# Mutational analysis of an antibody Fv designed against a KTSC domain-containing protein

The target is a KTSC domain-containing protein from Flavobacterium: MKIIVYILITFCLLGCNPTNCNKIPLTFKTYEQAVSVVEKSTFEFQEETTKSSSWIEDANYYSCDKKNGFLIIETSRQKYIHKDVPIKIWEEFNNSTSLGKYYNRNIKNKFQLYIEK

The starting Fv, with heavy (H:) and light (L:) chains each numbered sequentially, is: VH: EVQLLESGGGLVQPGGSLRLSCAASGFTQTVSYMMWVRQAPGKGLEWVSGIIAYSGTTVYADSVKGRFTISRDNSKNTLYLQMNSLRAEDTAVYYCAYTLVGPGKGDRRQIWGQGTMVTVSS VL: DIQMTQSPSTLSASVGDRVTITCRASQSVYKSLAWYQQKPGKAPKLLIYKASTLESGVPSRFSGSGSGTEFTLTISSLQPDDFATYYCQQSQDGYTFGQGTKVEIK

In silico complex, binder last:
Amino acid sequence: MKIIVYILITFCLLGCNPTNCNKIPLTFKTYEQAVSVVEKSTFEFQEETTKSSSWIEDANYYSCDKKNGFLIIETSRQKYIHKDVPIKIWEEFNNSTSLGKYYNRNIKNKFQLYIEK
Amino acid sequence: EVQLLESGGGLVQPGGSLRLSCAASGFTQTVSYMMWVRQAPGKGLEWVSGIIAYSGTTVYADSVKGRFTISRDNSKNTLYLQMNSLRAEDTAVYYCAYTLVGPGKGDRRQIWGQGTMVTVSS
Amino acid sequence: DIQMTQSPSTLSASVGDRVTITCRASQSVYKSLAWYQQKPGKAPKLLIYKASTLESGVPSRFSGSGSGTEFTLTISSLQPDDFATYYCQQSQDGYTFGQGTKVEIK
């Protein structure tokens, strides 16, 4: 009845690492699972765009190693997730004059997250 | 405990040069973007230049293109602004600012230095 | 270059007043708009980004609205700490500040 509290305290004292990077699956069964897992995890580098466009309402980048990471694009209809996006591509996208054009040219149909089976 | 410290300001004649420095310390977050913003005495804010931490891409305001160069020494965690061909209208307090990200959600912060004064006068 | 125009340039108000400051962009910046507060002798402080999202630690009496070319910063009930100069900034293409709005005590 108090065992969970003791386990959490012990884990924190042994290694205060706020990230879940060692628990993120290498593969996912659905895109919805991938988005949920990534959005609920804590990464070493997480950045949200301060920009928007006519169809990209939000974009978030999540990286464990500060070299490659997940990119989640939000539109009015759905979210899109990419895997192994270089941090340089994220930063160029995030600082581009047109998020939509940069995405279509440099990200769309690249860095694909493949679903298991 | 996070600090940005600008230095290198001073009095300089028109046509002269100065190099501003911004030393950063006291944070564990990752730097994603760095910029210089200036403010002439009694006037508003003017963005001058920015540099993207990971790509090294630099951006400049039209008023300073070709005269100013932003750069970063990653080994010293220091931001620079090399200012050449200075004009009277470049007279301002120059601030550096850093965007910090991660780890974790909502850890984005923008931090600012206290500014260094540049005076361009005959 | 995207030009940002604020109005009014100066505003006199009393504690408790509802204060509204507007910002107009010369072309659409979508929601790529921030609001800053600056007190004399101090560096600017980010209040709002992406038009309407409050920065952490900013009092809820501050709110932002708008998209495209027209934006508003509202202070629902002015407090003594709110007498300052306010700037909008677009980040869609480069970074351009408005000329500022000084909020003074009446």

All structures and outcomes below are computational predictions, untested by experiment.

Design 1. When L:Q92A is introduced, the predicted complex is tighter. This CDR-L3 position gives up a hydrogen bond to the backbone of target T97, which alanine only grazes. The benefit may be indirect: H:Y33 now meets target N95, and H:I52 and H:S55 engage target E92, although H:Y54 leaves target K66. This design becomes the current lead.

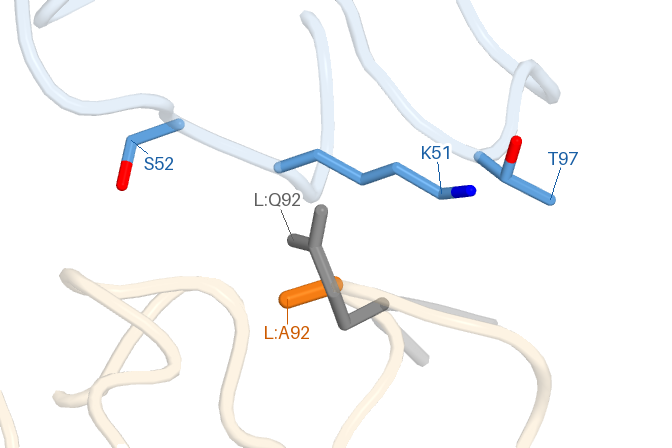
L:Q92A is shown with the old side chain in gray, the new one in orange, and target K51, S52 and T97 in blue. Here and below, any dashes link polar atoms that lie close in one sampled model; the discussion ignores those that don't recur across predictions.

Design 2. The CDR-H1 mutation H:Y33R leaves predicted binding about as it is. Tyrosine rests against target N95, whereas arginine hydrogen-bonds to it. CDR-H2 also loses contacts with target E92 and gains backbone hydrogen bonds to target E91, so the exchanges may cancel. The mutation is not kept.

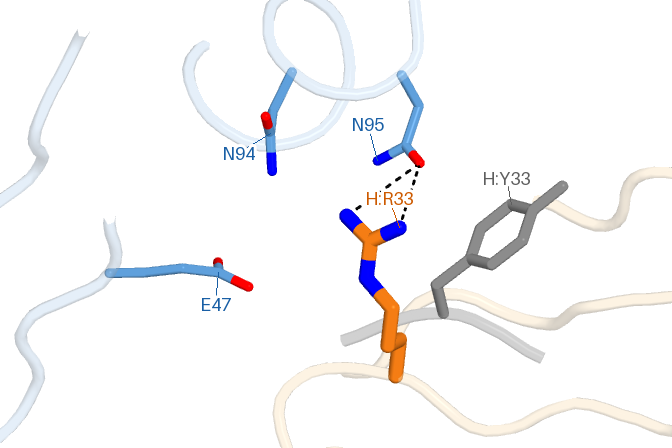
H:Y33R is shown with target E47, N94 and N95.

Design 3. As a variant of the current lead, H:G102L with L:S32M is predicted to be a far weaker binder. In the lead, H:G102 in CDR-H3 skims target E44 and Q46, while L:S32 in CDR-L1 lies against target K51 and hydrogen-bonds to the backbone of target S52. The mutant cannot be placed reliably on the target. Larger side chains may not fit, but neither mutation can be blamed individually, and both are dropped.

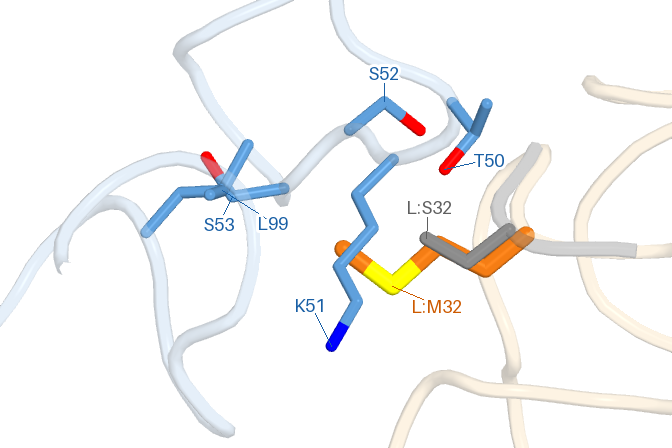
L:S32M is shown with target T50, K51, S52, S53 and L99.

Design 4. Under H:G104V, computed binding is impaired. This CDR-H3 glycine lightly contacts target F43, E44 and Q46. Valine retains only the Q46 contact, and H:K105 settles against that same residue. The loop may need glycine's small size or backbone freedom, and the lead is unchanged.

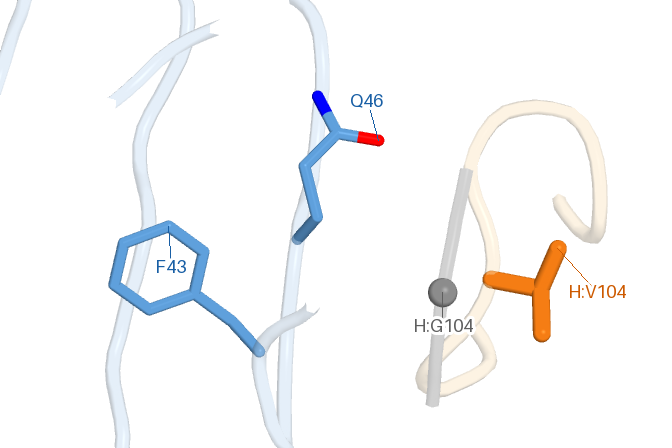
H:G104V is shown with target F43 and Q46.

Design 5. Under L:K50N, the interface is expected to become weaker. Asparagine at this CDR-L2 position still hydrogen-bonds to the backbone of target T49 and contacts target T50, but the salt bridges to target E48 and D58 disappear. This acidic pair appears to favor a positive partner, and lysine stays.

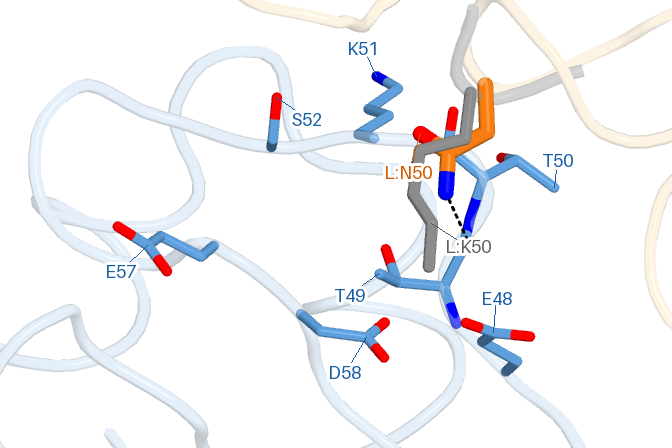
L:K50N is shown with target residues including E48, T49, T50 and D58.

Design 6. When H:Y54W and H:G104A are introduced, the modelled complex is weaker. In CDR-H2, tryptophan keeps tyrosine's contacts with target I87 and E91 but loses target K88. H:A104, like valine before it, grazes only target Q46. That fits a preference for glycine, although the larger ring could also contribute. Neither mutation is kept.

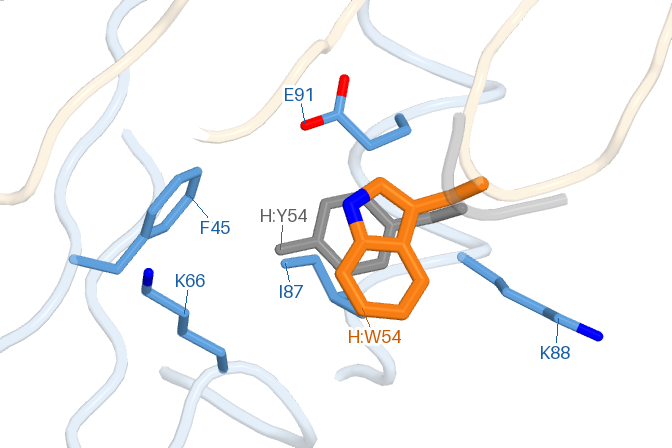
H:Y54W is shown with target F45, K66, I87, K88 and E91.

Design 7. The paired mutations H:S55D and L:A92G greatly weaken predicted binding. In the lead, H:S55 in CDR-H2 contacts target K88 and hydrogen-bonds to target E92, while L:A92 hardly reaches target T97. No dependable bound structure emerges for the mutant. Aspartate may repel target E92, and glycine may loosen CDR-L3, but these effects cannot be separated. Both mutations are discarded.

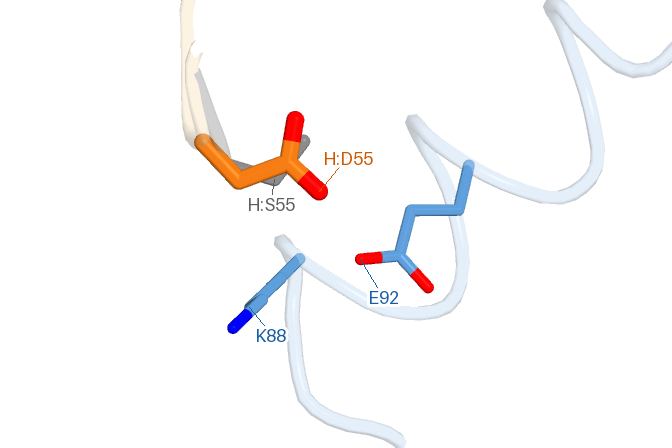
H:S55D is shown with target K88 and E92.

Design 8. As a variant of the current lead, H:S55P is computed to be a far weaker binder. Proline still touches target E92 but loses the hydrogen bond to it and the contact with target K88. H:I52 and H:T57 also lose interactions with target E92, and H:Y33 leaves target N95. Proline lacks a hydroxyl and constrains the backbone, which plausibly disturbs the whole loop. Serine stays.

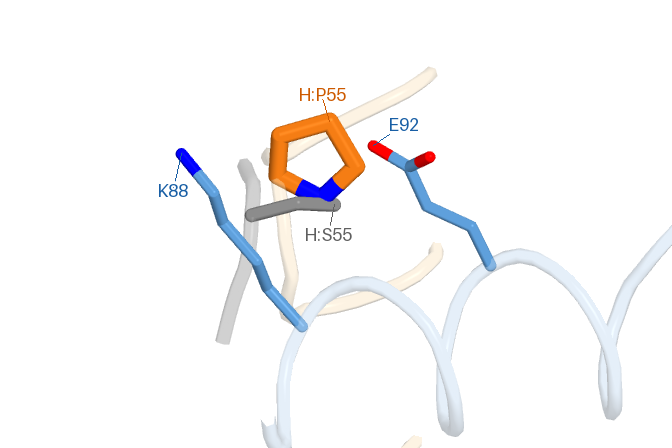
H:S55P is shown with target K88 and E92.

Design 9. Under H:Y54F and L:S91I, predicted binding is improved. Phenylalanine keeps target I87 and E91, exchanges target K88 for F45 and K66, and hydrogen-bonds to E91 through its backbone. In CDR-L3, isoleucine preserves the packing and backbone hydrogen bond with target K51 and also reaches target T50. H:T30 gains contact with target K66. Better nonpolar packing is a plausible cause, though neither mutation is tested alone. The double mutant becomes the current lead.

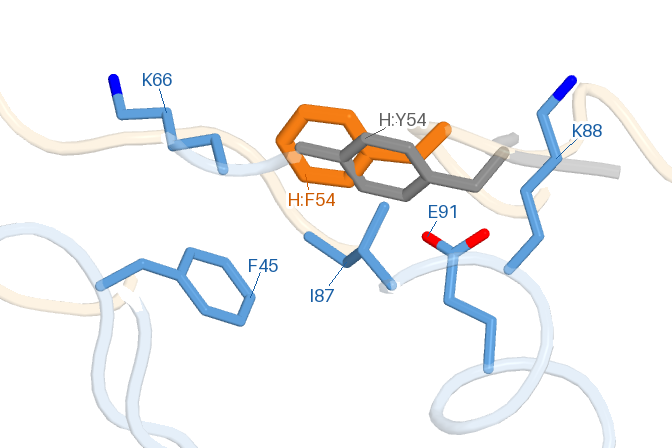
H:Y54F is shown with target F45, K66, I87, K88 and E91.

Design 10. Under H:Y33R, now made in the new lead, the interface is expected to become neither stronger nor weaker. Tyrosine here has no stable target contact, and arginine again hydrogen-bonds to target N95. The cost of ordering a long, charged side chain may offset that bond. Tyrosine is retained.

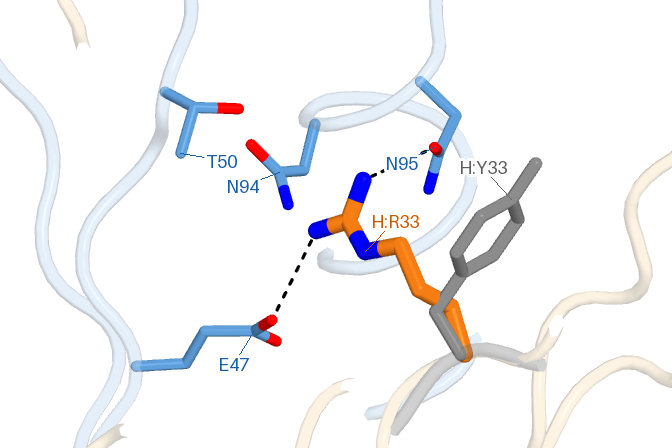
H:Y33R is shown with target E47, T50, N94 and N95.

Design 11. When L:K31Q and L:I91F are introduced, the predicted complex is weaker. L:Q31 in CDR-L1 keeps the backbone hydrogen bond to target S52, and L:F91 keeps isoleucine's interactions with target T50 and K51. The contacts therefore do not explain the loss, and neither mutation is carried forward.

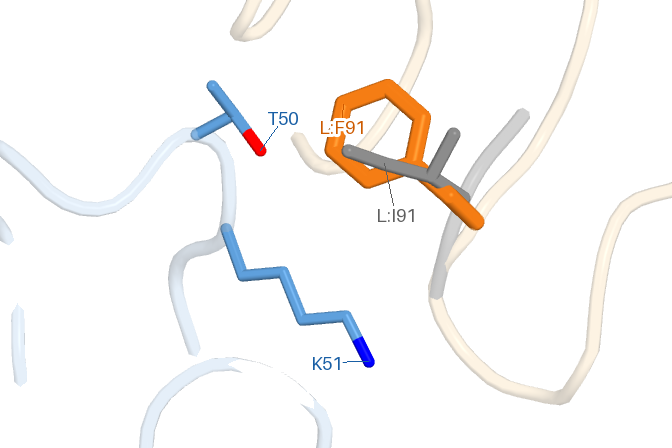
L:I91F is shown with target T50 and K51.

Design 12. The CDR-H2 mutation H:I52L strengthens modelled binding. Leucine lies against target E91 and N95 as isoleucine does, but the backbone of neighboring H:A53 gains a hydrogen bond to target E91. Moving the side-chain branch away from the backbone may let the loop sit more favorably on this helix. This design becomes the current lead.

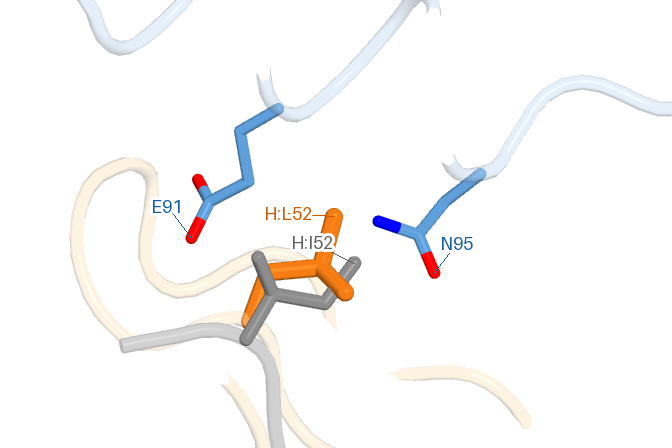
H:I52L is shown with target E91 and N95.

Design 13. As a variant of the current lead, L:Y30F is predicted to bind about equally well. The CDR-L1 ring remains against target S53 and S54 and adds target S52. The hydroxyl thus seems dispensable, but the lead keeps tyrosine.

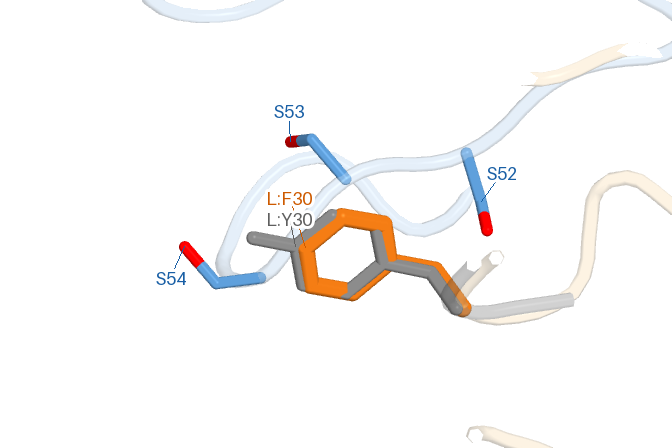
L:Y30F is shown with target S52, S53 and S54.

Design 14. Under H:P103G, computed binding is essentially preserved. This CDR-H3 proline contacts target N17 and E44, with a backbone hydrogen bond to N17. Glycine instead takes over the backbone pairing with target F43 from H:G104, while backbone bonding to target Q46 passes from H:G104 to H:G102 and H:K105. The loop seems to find a comparable arrangement, and the mutation is not adopted.

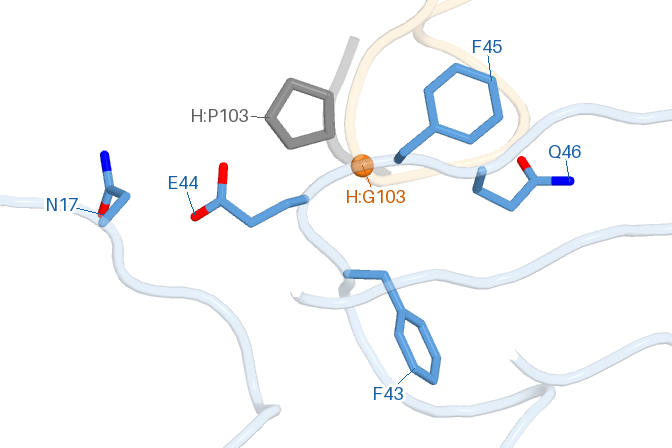
H:P103G is shown with target N17, F43, E44, F45 and Q46.

Design 12 is the best overall, carrying H:I52L, H:Y54F, L:S91I and L:Q92A, and is predicted to bind far better than the starting Fv. Its sequence is: VH: EVQLLESGGGLVQPGGSLRLSCAASGFTQTVSYMMWVRQAPGKGLEWVSGILAFSGTTVYADSVKGRFTISRDNSKNTLYLQMNSLRAEDTAVYYCAYTLVGPGKGDRRQIWGQGTMVTVSS VL: DIQMTQSPSTLSASVGDRVTITCRASQSVYKSLAWYQQKPGKAPKLLIYKASTLESGVPSRFSGSGSGTEFTLTISSLQPDDFATYYCQQIADGYTFGQGTKVEIK

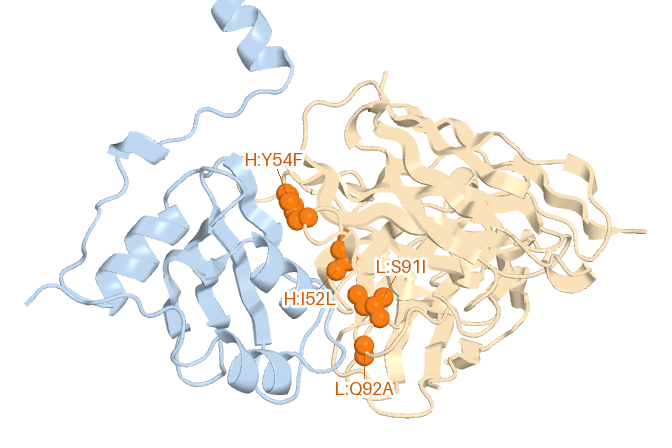
The final complex is shown with the target in pale blue, the binder in pale orange, and side chains that differ from the start as orange spheres.

At the target helix bearing I87, E91 and N95, the predictions favor a CDR-H2 that combines nonpolar packing with backbone hydrogen bonds to E91. This means leucine at H:52, phenylalanine at H:54 and a small, polar serine at H:55. Nearby, H:T30, H:S32 and H:V101 cover target F45 and E47, though none of the three is varied.

Along target E48 to S54, the predictions favor a positive charge at L:50 for target E48 and D58, and isoleucine at L:91 against target T50 and K51. The benefit of L:I91 is seen only together with H:F54. Either tyrosine or phenylalanine serves at L:30, and the tested changes at H:33 and H:103 make little difference.

The clearest things to avoid are proline at H:55, loss of the L:50 charge and valine in place of H:G104. H:S55D, H:Y54W, H:G102L, H:G104A, L:K31Q, L:S32M, L:I91F and L:A92G also warrant caution, although each lowers predicted binding only as tested in a pair.